Designing a minibinder against a RelE/ParE family toxin

A lone tryptophan marked the binding site, sitting on a strand beside helices that presented a phenylalanine, leucines and a run of glutamates. The target was a RelE/ParE family toxin from a type II toxin-antitoxin system of Bacillales, and the binder was a three-helix protein of 72 residues. All structures and binding outcomes here came from computer prediction, and none from laboratory measurement.

Target sequence: MRFIWLDTTKEAFENIKSDHFSYNETIEYKLTLLERIEKKIITVGTSTRADKLEWKGSHKVQVDQFIIYYSFSDDKQTCFIEYFKHSRQHY

Starting binder: DSSEARRELIAVLRQVHRAVREAGEGSPEAQALLRKAEPYLLYLIENPEVSDSAVESLRRALERFLRRQAAQ

Computed backbone of the complex, before any changes:
Amino acid sequence: MRFIWLDTTKEAFENIKSDHFSYNETIEYKLTLLERIEKKIITVGTSTRADKLEWKGSHKVQVDQFIIYYSFSDDKQTCFIEYFKHSRQHY
Amino acid sequence: DSSEARRELIAVLRQVHRAVREAGEGSPEAQALLRKAEPYLLYLIENPEVSDSAVESLRRALERFLRRQAAQ
């Protein structure tokens, strides 16, 4: 399965930072988080649906404090990461 | 498969950053490894496809670094 992160989601992911982690520790976490998100989407697939009307036809997962909305291509070989946000900023 | 190479690149990058953190970031060798690794995080996000040569290049740099750390 291929993952295509939409431009706004790429920016949000790249901007992750912590007052408690060094740059190097932050990069380690981002790589772990990236792997967890993609594996969770593979595992969950279409089992969870977004409950907001603006995301109708999309799916929702949460990893750590982040909420991810995603959808699939018709052939299910591509996943589009459509929304990536810290859970405190989006409920 | 390009999905396999992508997962390998993530794993190798994670190992690079862990190895530098454990050895200390201040050495010239650690900084050289970090500079080599730096473009790959953005590359992962911007590219759904990952080349096997990118993975191998970074893996070789990591292995050289680890051998040098073990010799010290």

Trial 1. The binder's glutamate 49 was changed to valine and aspartate 52 to glutamine. Glu49, in a loop, had grazed target Arg2, while Asp52 on helix 3 had no lasting partner. In a word, the predicted effect was neutral, and the starting binder remained the working design. Val49 also grazed Arg2 and Gln52 stayed free, suggesting that both positions were peripheral in this design.

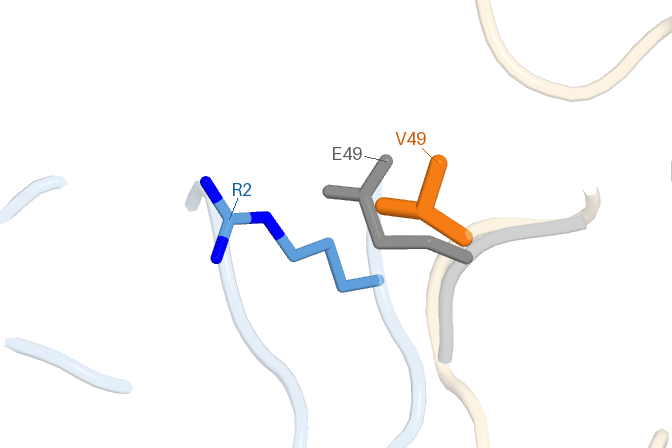
Glutamate 49 to valine near target Arg2, with the old side chain gray, the new one orange and target residues blue. Each close-up shows one of several predicted models, with close polar atoms joined by dashes; the discussion ignores those that don't recur across predictions.

Trial 2. Arginine 14 went to tyrosine and isoleucine 45 to aspartate. Arg14, on helix 1, had lain against target Leu31 and Thr32 and formed a salt bridge with Glu35. Ile45, on helix 2, had nestled among target Trp5, Lys10, Phe13 and Leu34. Judged against the working design, the predicted effect on binding was a reduction, and the pair was dropped. No reliable bound arrangement emerged. Burying a carboxylate in a largely nonpolar patch was a plausible cost, as was losing the salt bridge.

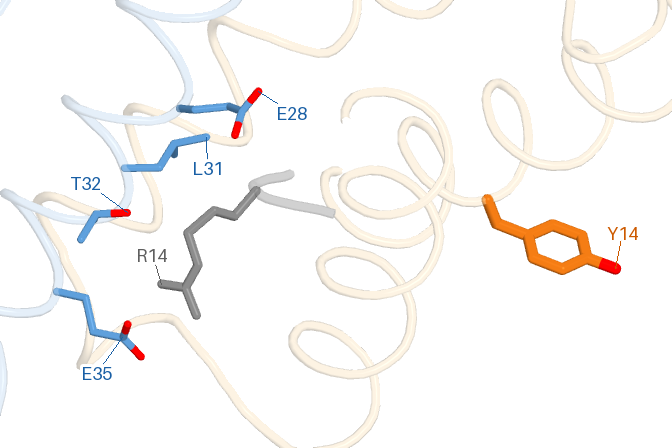
Arginine 14 to tyrosine, overlaid on the earlier pose, with target Glu28, Leu31, Thr32 and Glu35.

Trial 3. Arginine 6 went to lysine and isoleucine 45 to leucine. Arg6, on helix 1, had paired with target Glu38, and Ile45 had occupied the patch around target Trp5. This variant was predicted to bind far better and became the working design. Lys6 and Leu45 kept their predecessors' partners, while binder Ile10 gained contact with target Glu35 and some packing on target Leu31 and Asn24 lapsed. Leucine branches farther from the backbone than isoleucine and may have suited the helix and patch better, but the contacts did not explain the gain, and neither change was tested alone.

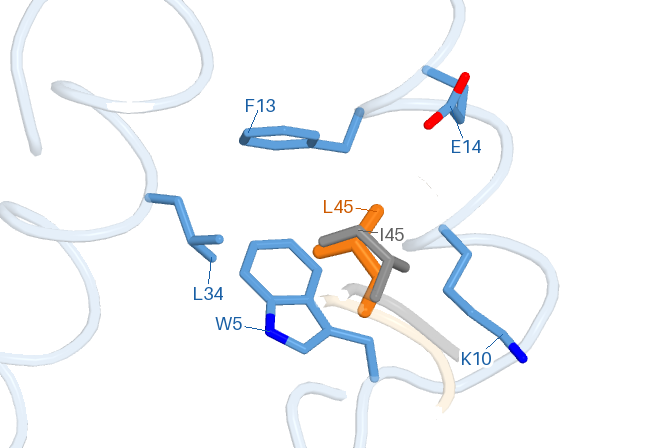
Isoleucine 45 to leucine among target Trp5, Lys10, Phe13, Glu14 and Leu34.

Trial 4. Isoleucine 10 went to tyrosine and proline 48 to alanine. Ile10, on helix 1, had touched target Leu31 and Glu35, and the loop residue Pro48 had rested on the target's strand at Arg2 and Ile4. For the modelled complex, the pair was sharply affinity-reducing and was discarded. The new contacts were uncertain. Removing proline's rigid ring may have loosened the loop, or tyrosine may have fitted poorly in this particular design.

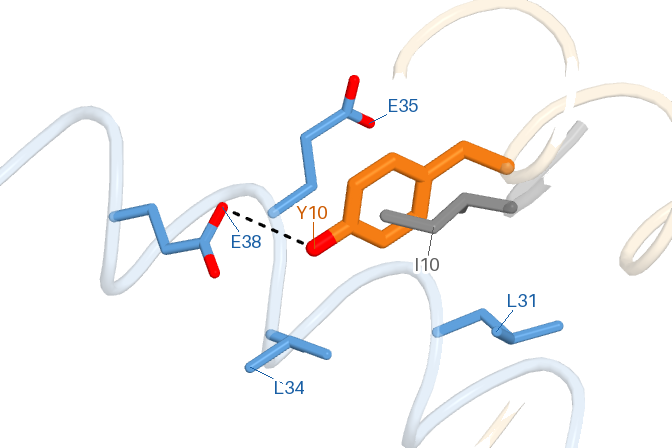
Isoleucine 10 to tyrosine beside target Leu31, Leu34, Glu35 and Glu38.

Trial 5. Along helix 1, isoleucine 10 went to leucine, leucine 13 to phenylalanine and arginine 21 to glutamate. Ile10 and Leu13 had shared target Leu31, while Arg21 had touched target Glu25 and paired with Glu28. The consequence was that predicted binding worsened greatly, and nothing was kept. The binder could not be placed with confidence. A glutamate facing the target's glutamates probably brought repulsion, and phenylalanine may have added crowding.

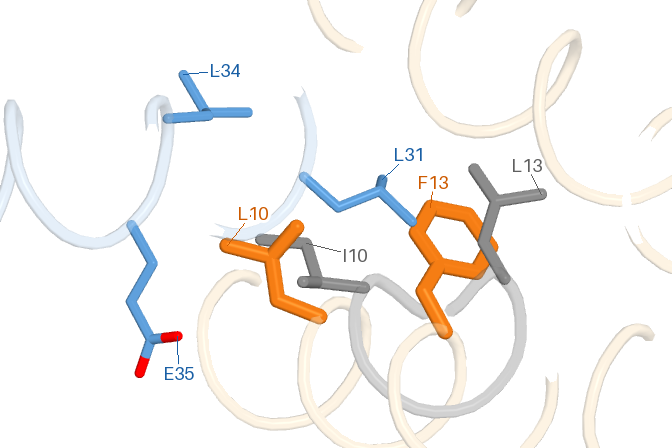
Isoleucine 10 to leucine and leucine 13 to phenylalanine near target Leu31, Leu34 and Glu35.

Trial 6. Leucine 42 went to phenylalanine, leucine 45 to isoleucine and aspartate 52 to glutamine. Leu42, on helix 2, had leaned on target Glu14, Leu45 had filled the target's Trp5 patch, and Asp52 had been free. The model estimated that these changes greatly diminished binding, so they were set aside. Phe42 still met Glu14 and Gln52 stayed free, but Ile45 no longer reached Trp5. That loss hinted at a preference for leucine, although the starting design's isoleucine had reached the tryptophan.

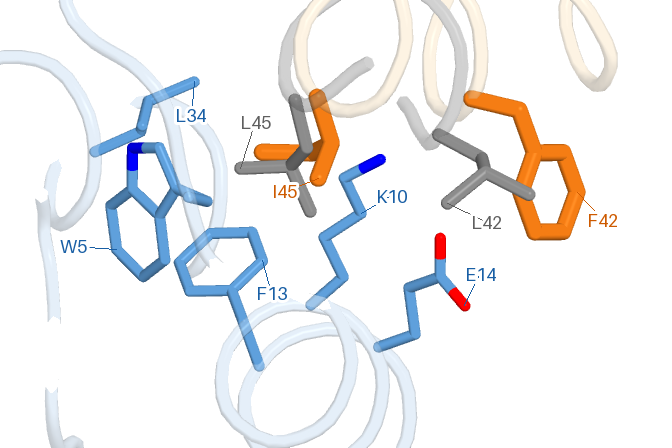
Leucine 45 to isoleucine and leucine 42 to phenylalanine with target Trp5, Phe13, Glu14 and Leu34.

Trial 7. Leucine 13 went to tryptophan, histidine 17 to glutamine and glutamate 25 to asparagine. Leu13 had touched target Leu31. His17, on helix 1, had lain against target Ile27 and Glu28, and both it and the binder's loop residue Glu25 had hydrogen-bonded to target Asn24. Summed up briefly, the prediction was far worse, and the working design stood. No dependable pose resulted. Tryptophan may have been too bulky, and glutamine lacked a ring for packing.

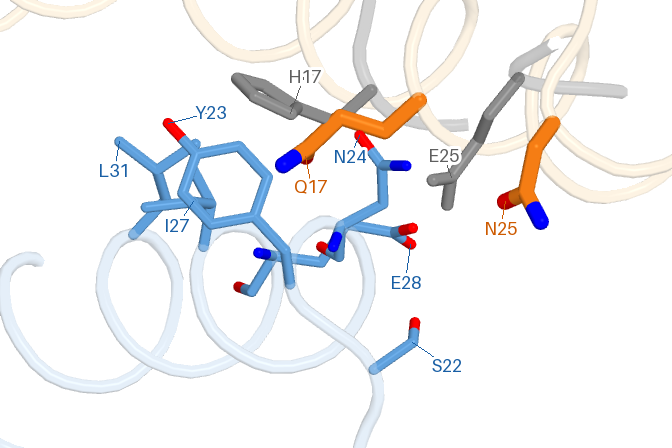
Histidine 17 to glutamine and glutamate 25 to asparagine, overlaid on the earlier pose, near target Asn24, Ile27 and Glu28.

Trial 8. Lysine 6 went to tyrosine and proline 48 to leucine. Lys6 had paired with target Glu38, and Pro48 had covered target Arg2 and Ile4. Against the working design, the computed effect was a large reduction in binding, and both were dropped. The geometry was unresolved, but tyrosine could not supply lysine's charge, and the loop may again have missed its proline.

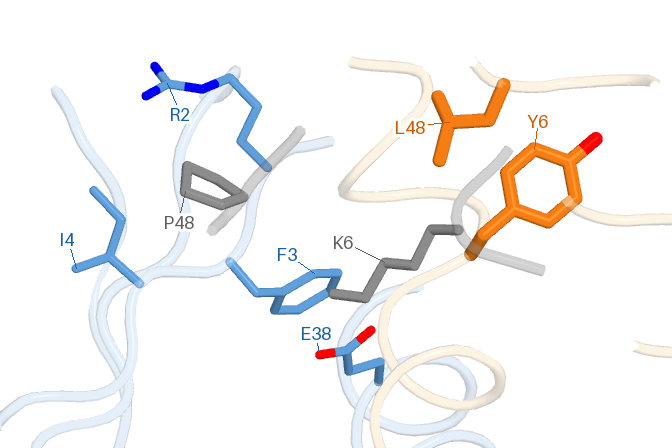
Lysine 6 to tyrosine and proline 48 to leucine, overlaid on the earlier pose, with target Arg2, Ile4 and Glu38.

Trial 9. Valine 20 went to arginine, leucine 41 to aspartate and leucine 42 to histidine. Val20, on helix 1, had brushed target Asn24, while Leu41 and Leu42 on helix 2 had met target Lys30 and Glu14, respectively. The variant was expected to bind far worse and was not kept. Arg20 hydrogen-bonded to Asn24, but Asp41 sat against the target's nonpolar Ile27, His42 scarcely reached Glu14, and binder Ile10 lost its packing. The new hydrogen bond probably could not repay the loss of hydrophobic surface.

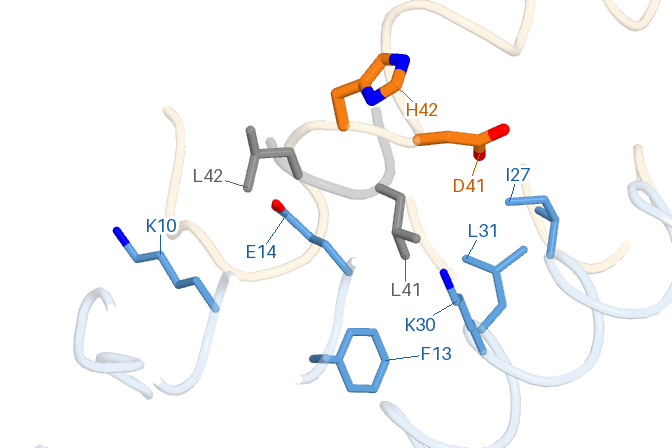
Leucine 41 to aspartate and leucine 42 to histidine near target Glu14, Ile27 and Lys30.

Trial 10. Serine 3 went to methionine, arginine 21 to asparagine and leucine 42 to glutamate. Ser3, early in helix 1, had skimmed target Met1, Arg21 had paired with target Glu28, and Leu42 had touched target Glu14. In the computed complex, the set was strongly affinity-reducing and was rejected. No trustworthy placement emerged. Removing a salt bridge while putting an acid beside Glu14 likely spoiled the charge match.

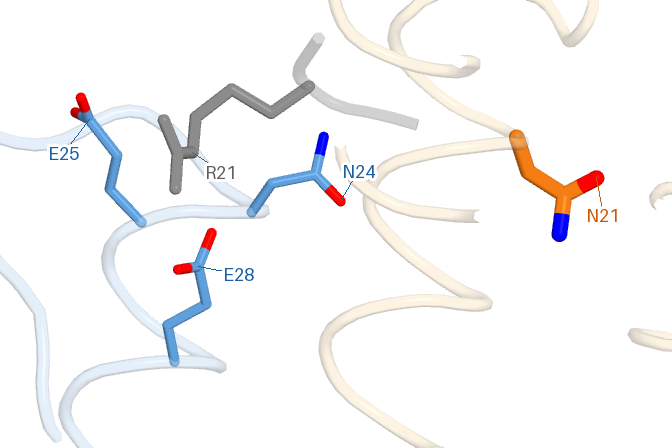
Arginine 21 to asparagine, overlaid on the earlier pose, with target Asn24, Glu25 and Glu28.

Trial 11. The binder's leucine 13 and leucine 34 each went to isoleucine, and leucine 45 to proline. Leu13 had met target Leu31, Leu34 on helix 2 had grazed target Asn24, and Leu45 had sat in the Trp5 patch. Predicted binding worsened greatly as a result, and the changes were discarded. The pose was uncertain. Proline lacks the backbone hydrogen that helices use for bonding, so it may have distorted helix 2.

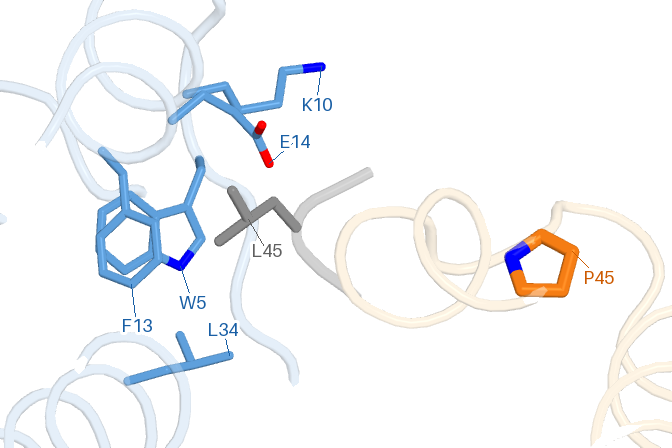
Leucine 45 to proline, overlaid on the earlier pose, among target Trp5, Lys10, Phe13 and Leu34.

Trial 12. Histidine 17 went to phenylalanine, glutamate 25 to aspartate and alanine 61 to glutamine. His17 had rested on target Ile27 and Glu28 and, like binder Glu25, had hydrogen-bonded to target Asn24. Ala61, on helix 3, had no regular partner. The model estimated that the changes boosted binding, and all were carried into the working design. Phe17 kept the packing and extended it to target Leu31, while Asp25 and Gln61 made no lasting contact. Binder Arg14 gained a salt bridge to target Glu28 and contact with Leu31 and Thr32. Fuller cover of Leu31 plausibly outweighed the lost hydrogen bonds, though phenylalanine's share was not isolated.

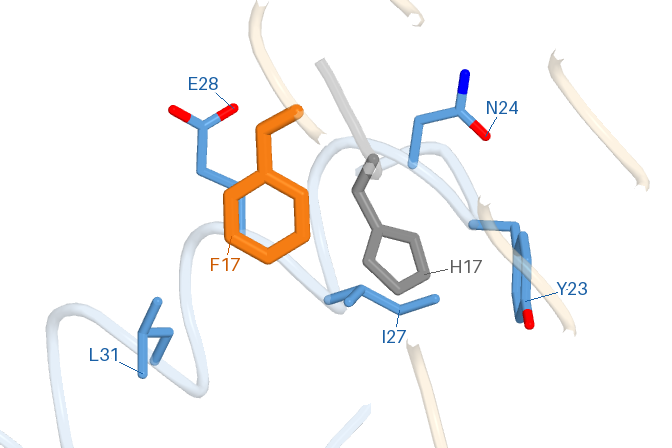
Histidine 17 to phenylalanine with target Asn24, Ile27, Glu28 and Leu31.

Trial 13. Phenylalanine 17 went to histidine, leucine 45 to isoleucine and aspartate 52 to glutamine. Phe17 had spanned target Ile27, Glu28 and Leu31, Leu45 had occupied the Trp5 patch, and Asp52 had been unengaged. In short, predicted binding was far worse, and the working design stayed. No reliable contacts could be read. Undoing part of each earlier gain probably weakened packing on one or both helices.

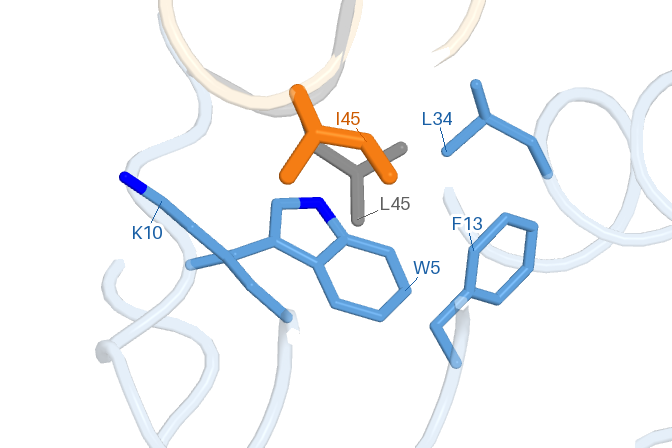
Leucine 45 to isoleucine beside target Trp5, Lys10, Phe13 and Leu34.

Trial 14. Arginine 14 went to alanine, phenylalanine 17 to valine and valine 20 to tyrosine. Arg14 had bridged target Glu28 and Glu35, hydrogen-bonded to Thr32 and shared Leu31 with binder Phe17. Val20 had only brushed target Asn24. Relative to the working design, the modelled effect was a steep reduction in binding, and nothing was retained. The binder found no convincing position, perhaps because alanine and valine were too short to replace the lost packing and carried no charge.

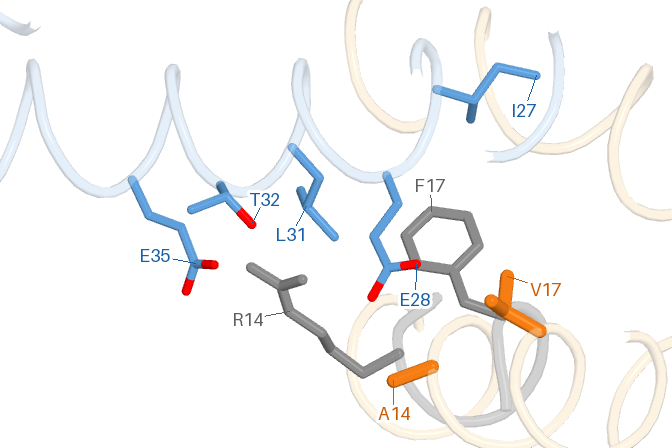
Arginine 14 to alanine and phenylalanine 17 to valine, overlaid on the earlier pose, with target Glu28, Leu31 and Glu35.

Trial 15. Alanine 19 went to glutamate, leucine 42 to alanine and leucine 45 to valine. Ala19, on helix 1, had no steady partner, Leu42 had met target Glu14, and Leu45 had filled the Trp5 patch. The variant was predicted to bind far worse and was dropped. Its placement was unclear, but shortening both leucines probably left gaps beneath helix 2.

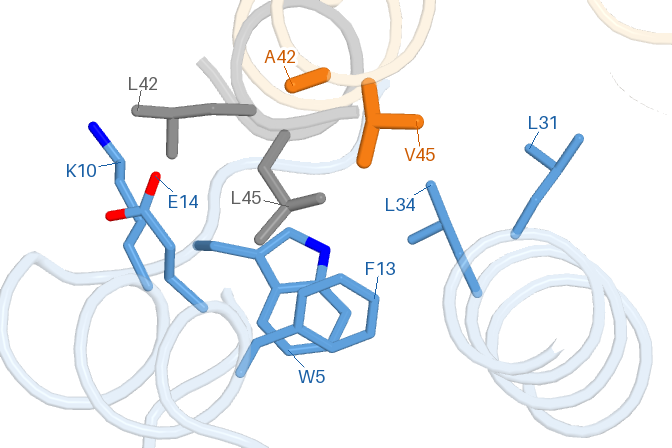
Leucine 45 to valine and leucine 42 to alanine, overlaid on the earlier pose, near target Trp5, Phe13, Glu14 and Leu34.

Trial 16. Leucine 13 went to isoleucine and leucine 44 to phenylalanine. Leu13 had touched target Leu31, and Leu44 on helix 2 had touched target Leu34. For the predicted complex, this pair was heavily affinity-reducing and was set aside. No firm pose emerged. Both replacements were hydrophobic, which suggested that shape mattered at one or both positions.

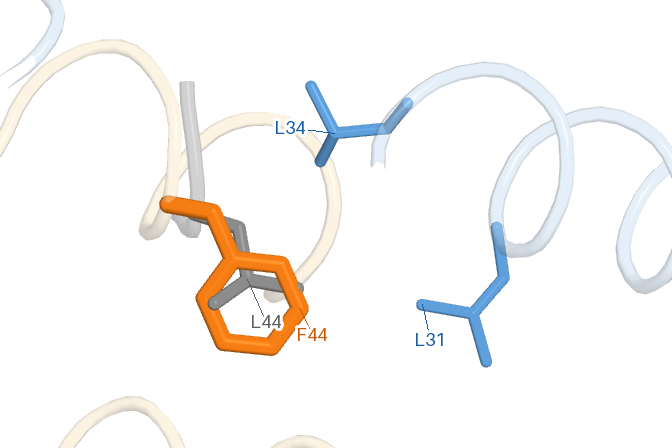
Leucine 44 to phenylalanine beside target Leu31 and Leu34.

Trial 17. Serine 3 went to glutamate and isoleucine 10 to tyrosine. Ser3 by then had no lasting contact, and Ile10 had lain against target Leu31 and Glu35. The consequence was that predicted binding improved, and the variant became the working design. Glu3 hydrogen-bonded to the backbone of target Met1, while Tyr10 rested on target Glu35 and hydrogen-bonded to Glu38. Binder Leu41 gained target Phe13, although binder Arg14 lost its bridge to target Glu28 and approached the like-charged Lys39. The new hydrogen bonds may have explained the gain. The same tyrosine had appeared in trial 4, so that loss likely reflected the proline change or other differences between the designs.

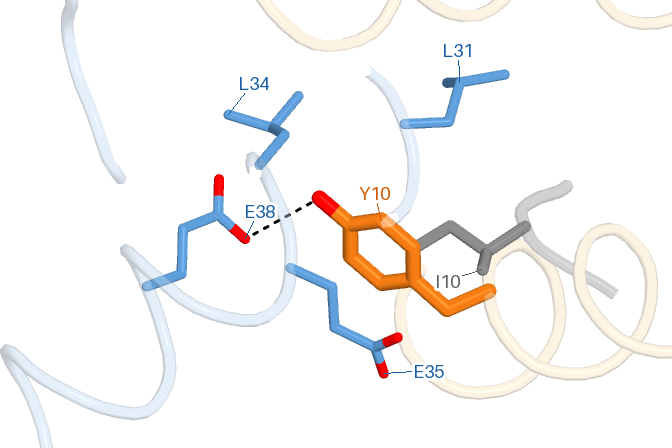
Isoleucine 10 to tyrosine with target Leu31, Leu34, Glu35 and Glu38.

Trial 18. Tyrosine 10 went to phenylalanine and leucine 13 to lysine. Tyr10 had engaged target Glu35 and Glu38, and Leu13 had covered target Leu31. The model estimated that the pair severely diminished binding, and neither was kept. The new contacts could not be trusted. Phenylalanine lacked the hydroxyl for bonding to Glu38, and lysine put a charge at a nonpolar contact, so either could have been responsible.

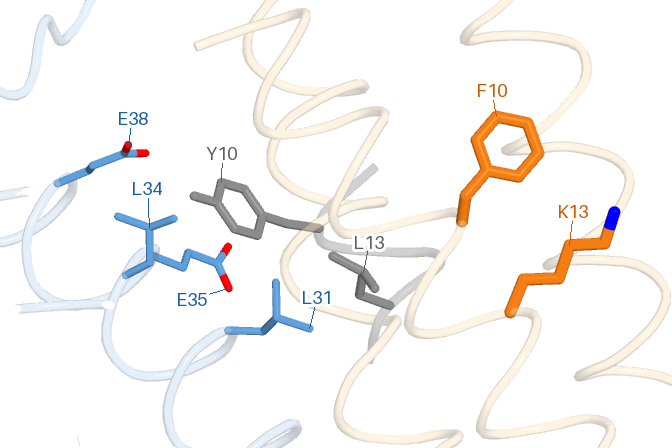
Tyrosine 10 to phenylalanine and leucine 13 to lysine, overlaid on the earlier pose, near target Leu31, Glu35 and Glu38.

Trial 19. The binder's leucine 34 went to alanine and leucine 41 to isoleucine. Leu34 had rested on target Asn24, and Leu41 had reached target Phe13, Lys30 and Leu31. Put briefly, the prediction was far worse, and the working design was unchanged. Ala34 hardly reached Asn24, Ile41 traded the old partners for target Ile27, and binder Phe17 and Pro48 lost target Leu31 and Ile4, respectively. Altered packing along helix 2 seemed to have spread across the interface.

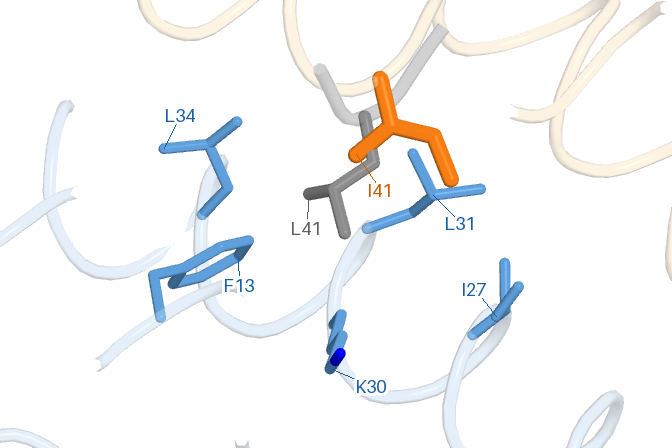
Leucine 41 to isoleucine among target Phe13, Ile27, Lys30 and Leu31.

The best design overall came from trial 17 and was predicted to bind far better than the start. It carried Lys6 and Leu45 from trial 3, Phe17, Asp25 and Gln61 from trial 12, and Glu3 and Tyr10 from trial 17.

Final binder: DSEEAKRELYAVLRQVFRAVREAGDGSPEAQALLRKAEPYLLYLLENPEVSDSAVESLRRQLERFLRRQAAQ

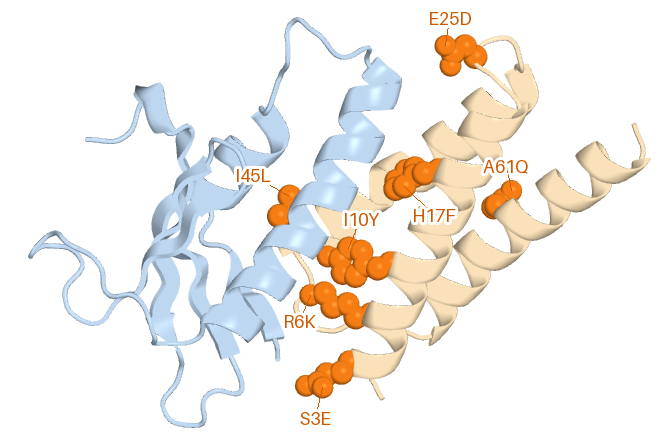
The final complex, with the target pale blue, the binder pale orange and side chains that differed from the start as orange spheres.

The predictions favored a closely fitted hydrophobic center. On binder helix 2, that meant leucines at 41, 44 and 45, which together covered target Trp5, Phe13, Leu31 and Leu34. On helix 1, it meant Leu13 and the ring of Phe17 over target Leu31. In the loop, Pro48 lay on the target's strand.

Around that center, they favored partners for the target's acids: positive side chains at binder positions 6, 14 and 21 for target Glu38, Glu35 and Glu28, respectively, and a hydrogen-bonding tyrosine at 10. At the edges, binder Glu3, Gln31, Glu38 and Glu49 made polar contacts with target Met1, Asn24, Tyr23 and Arg2, in that order.

The predictions disfavored variants that put charges in the center, set acids opposite the target's glutamates, introduced proline into helix 2, removed Pro48, or replaced the interface leucines with shorter, bulkier or differently branched side chains. Because every trial combined changes, each single-position preference remained an inference.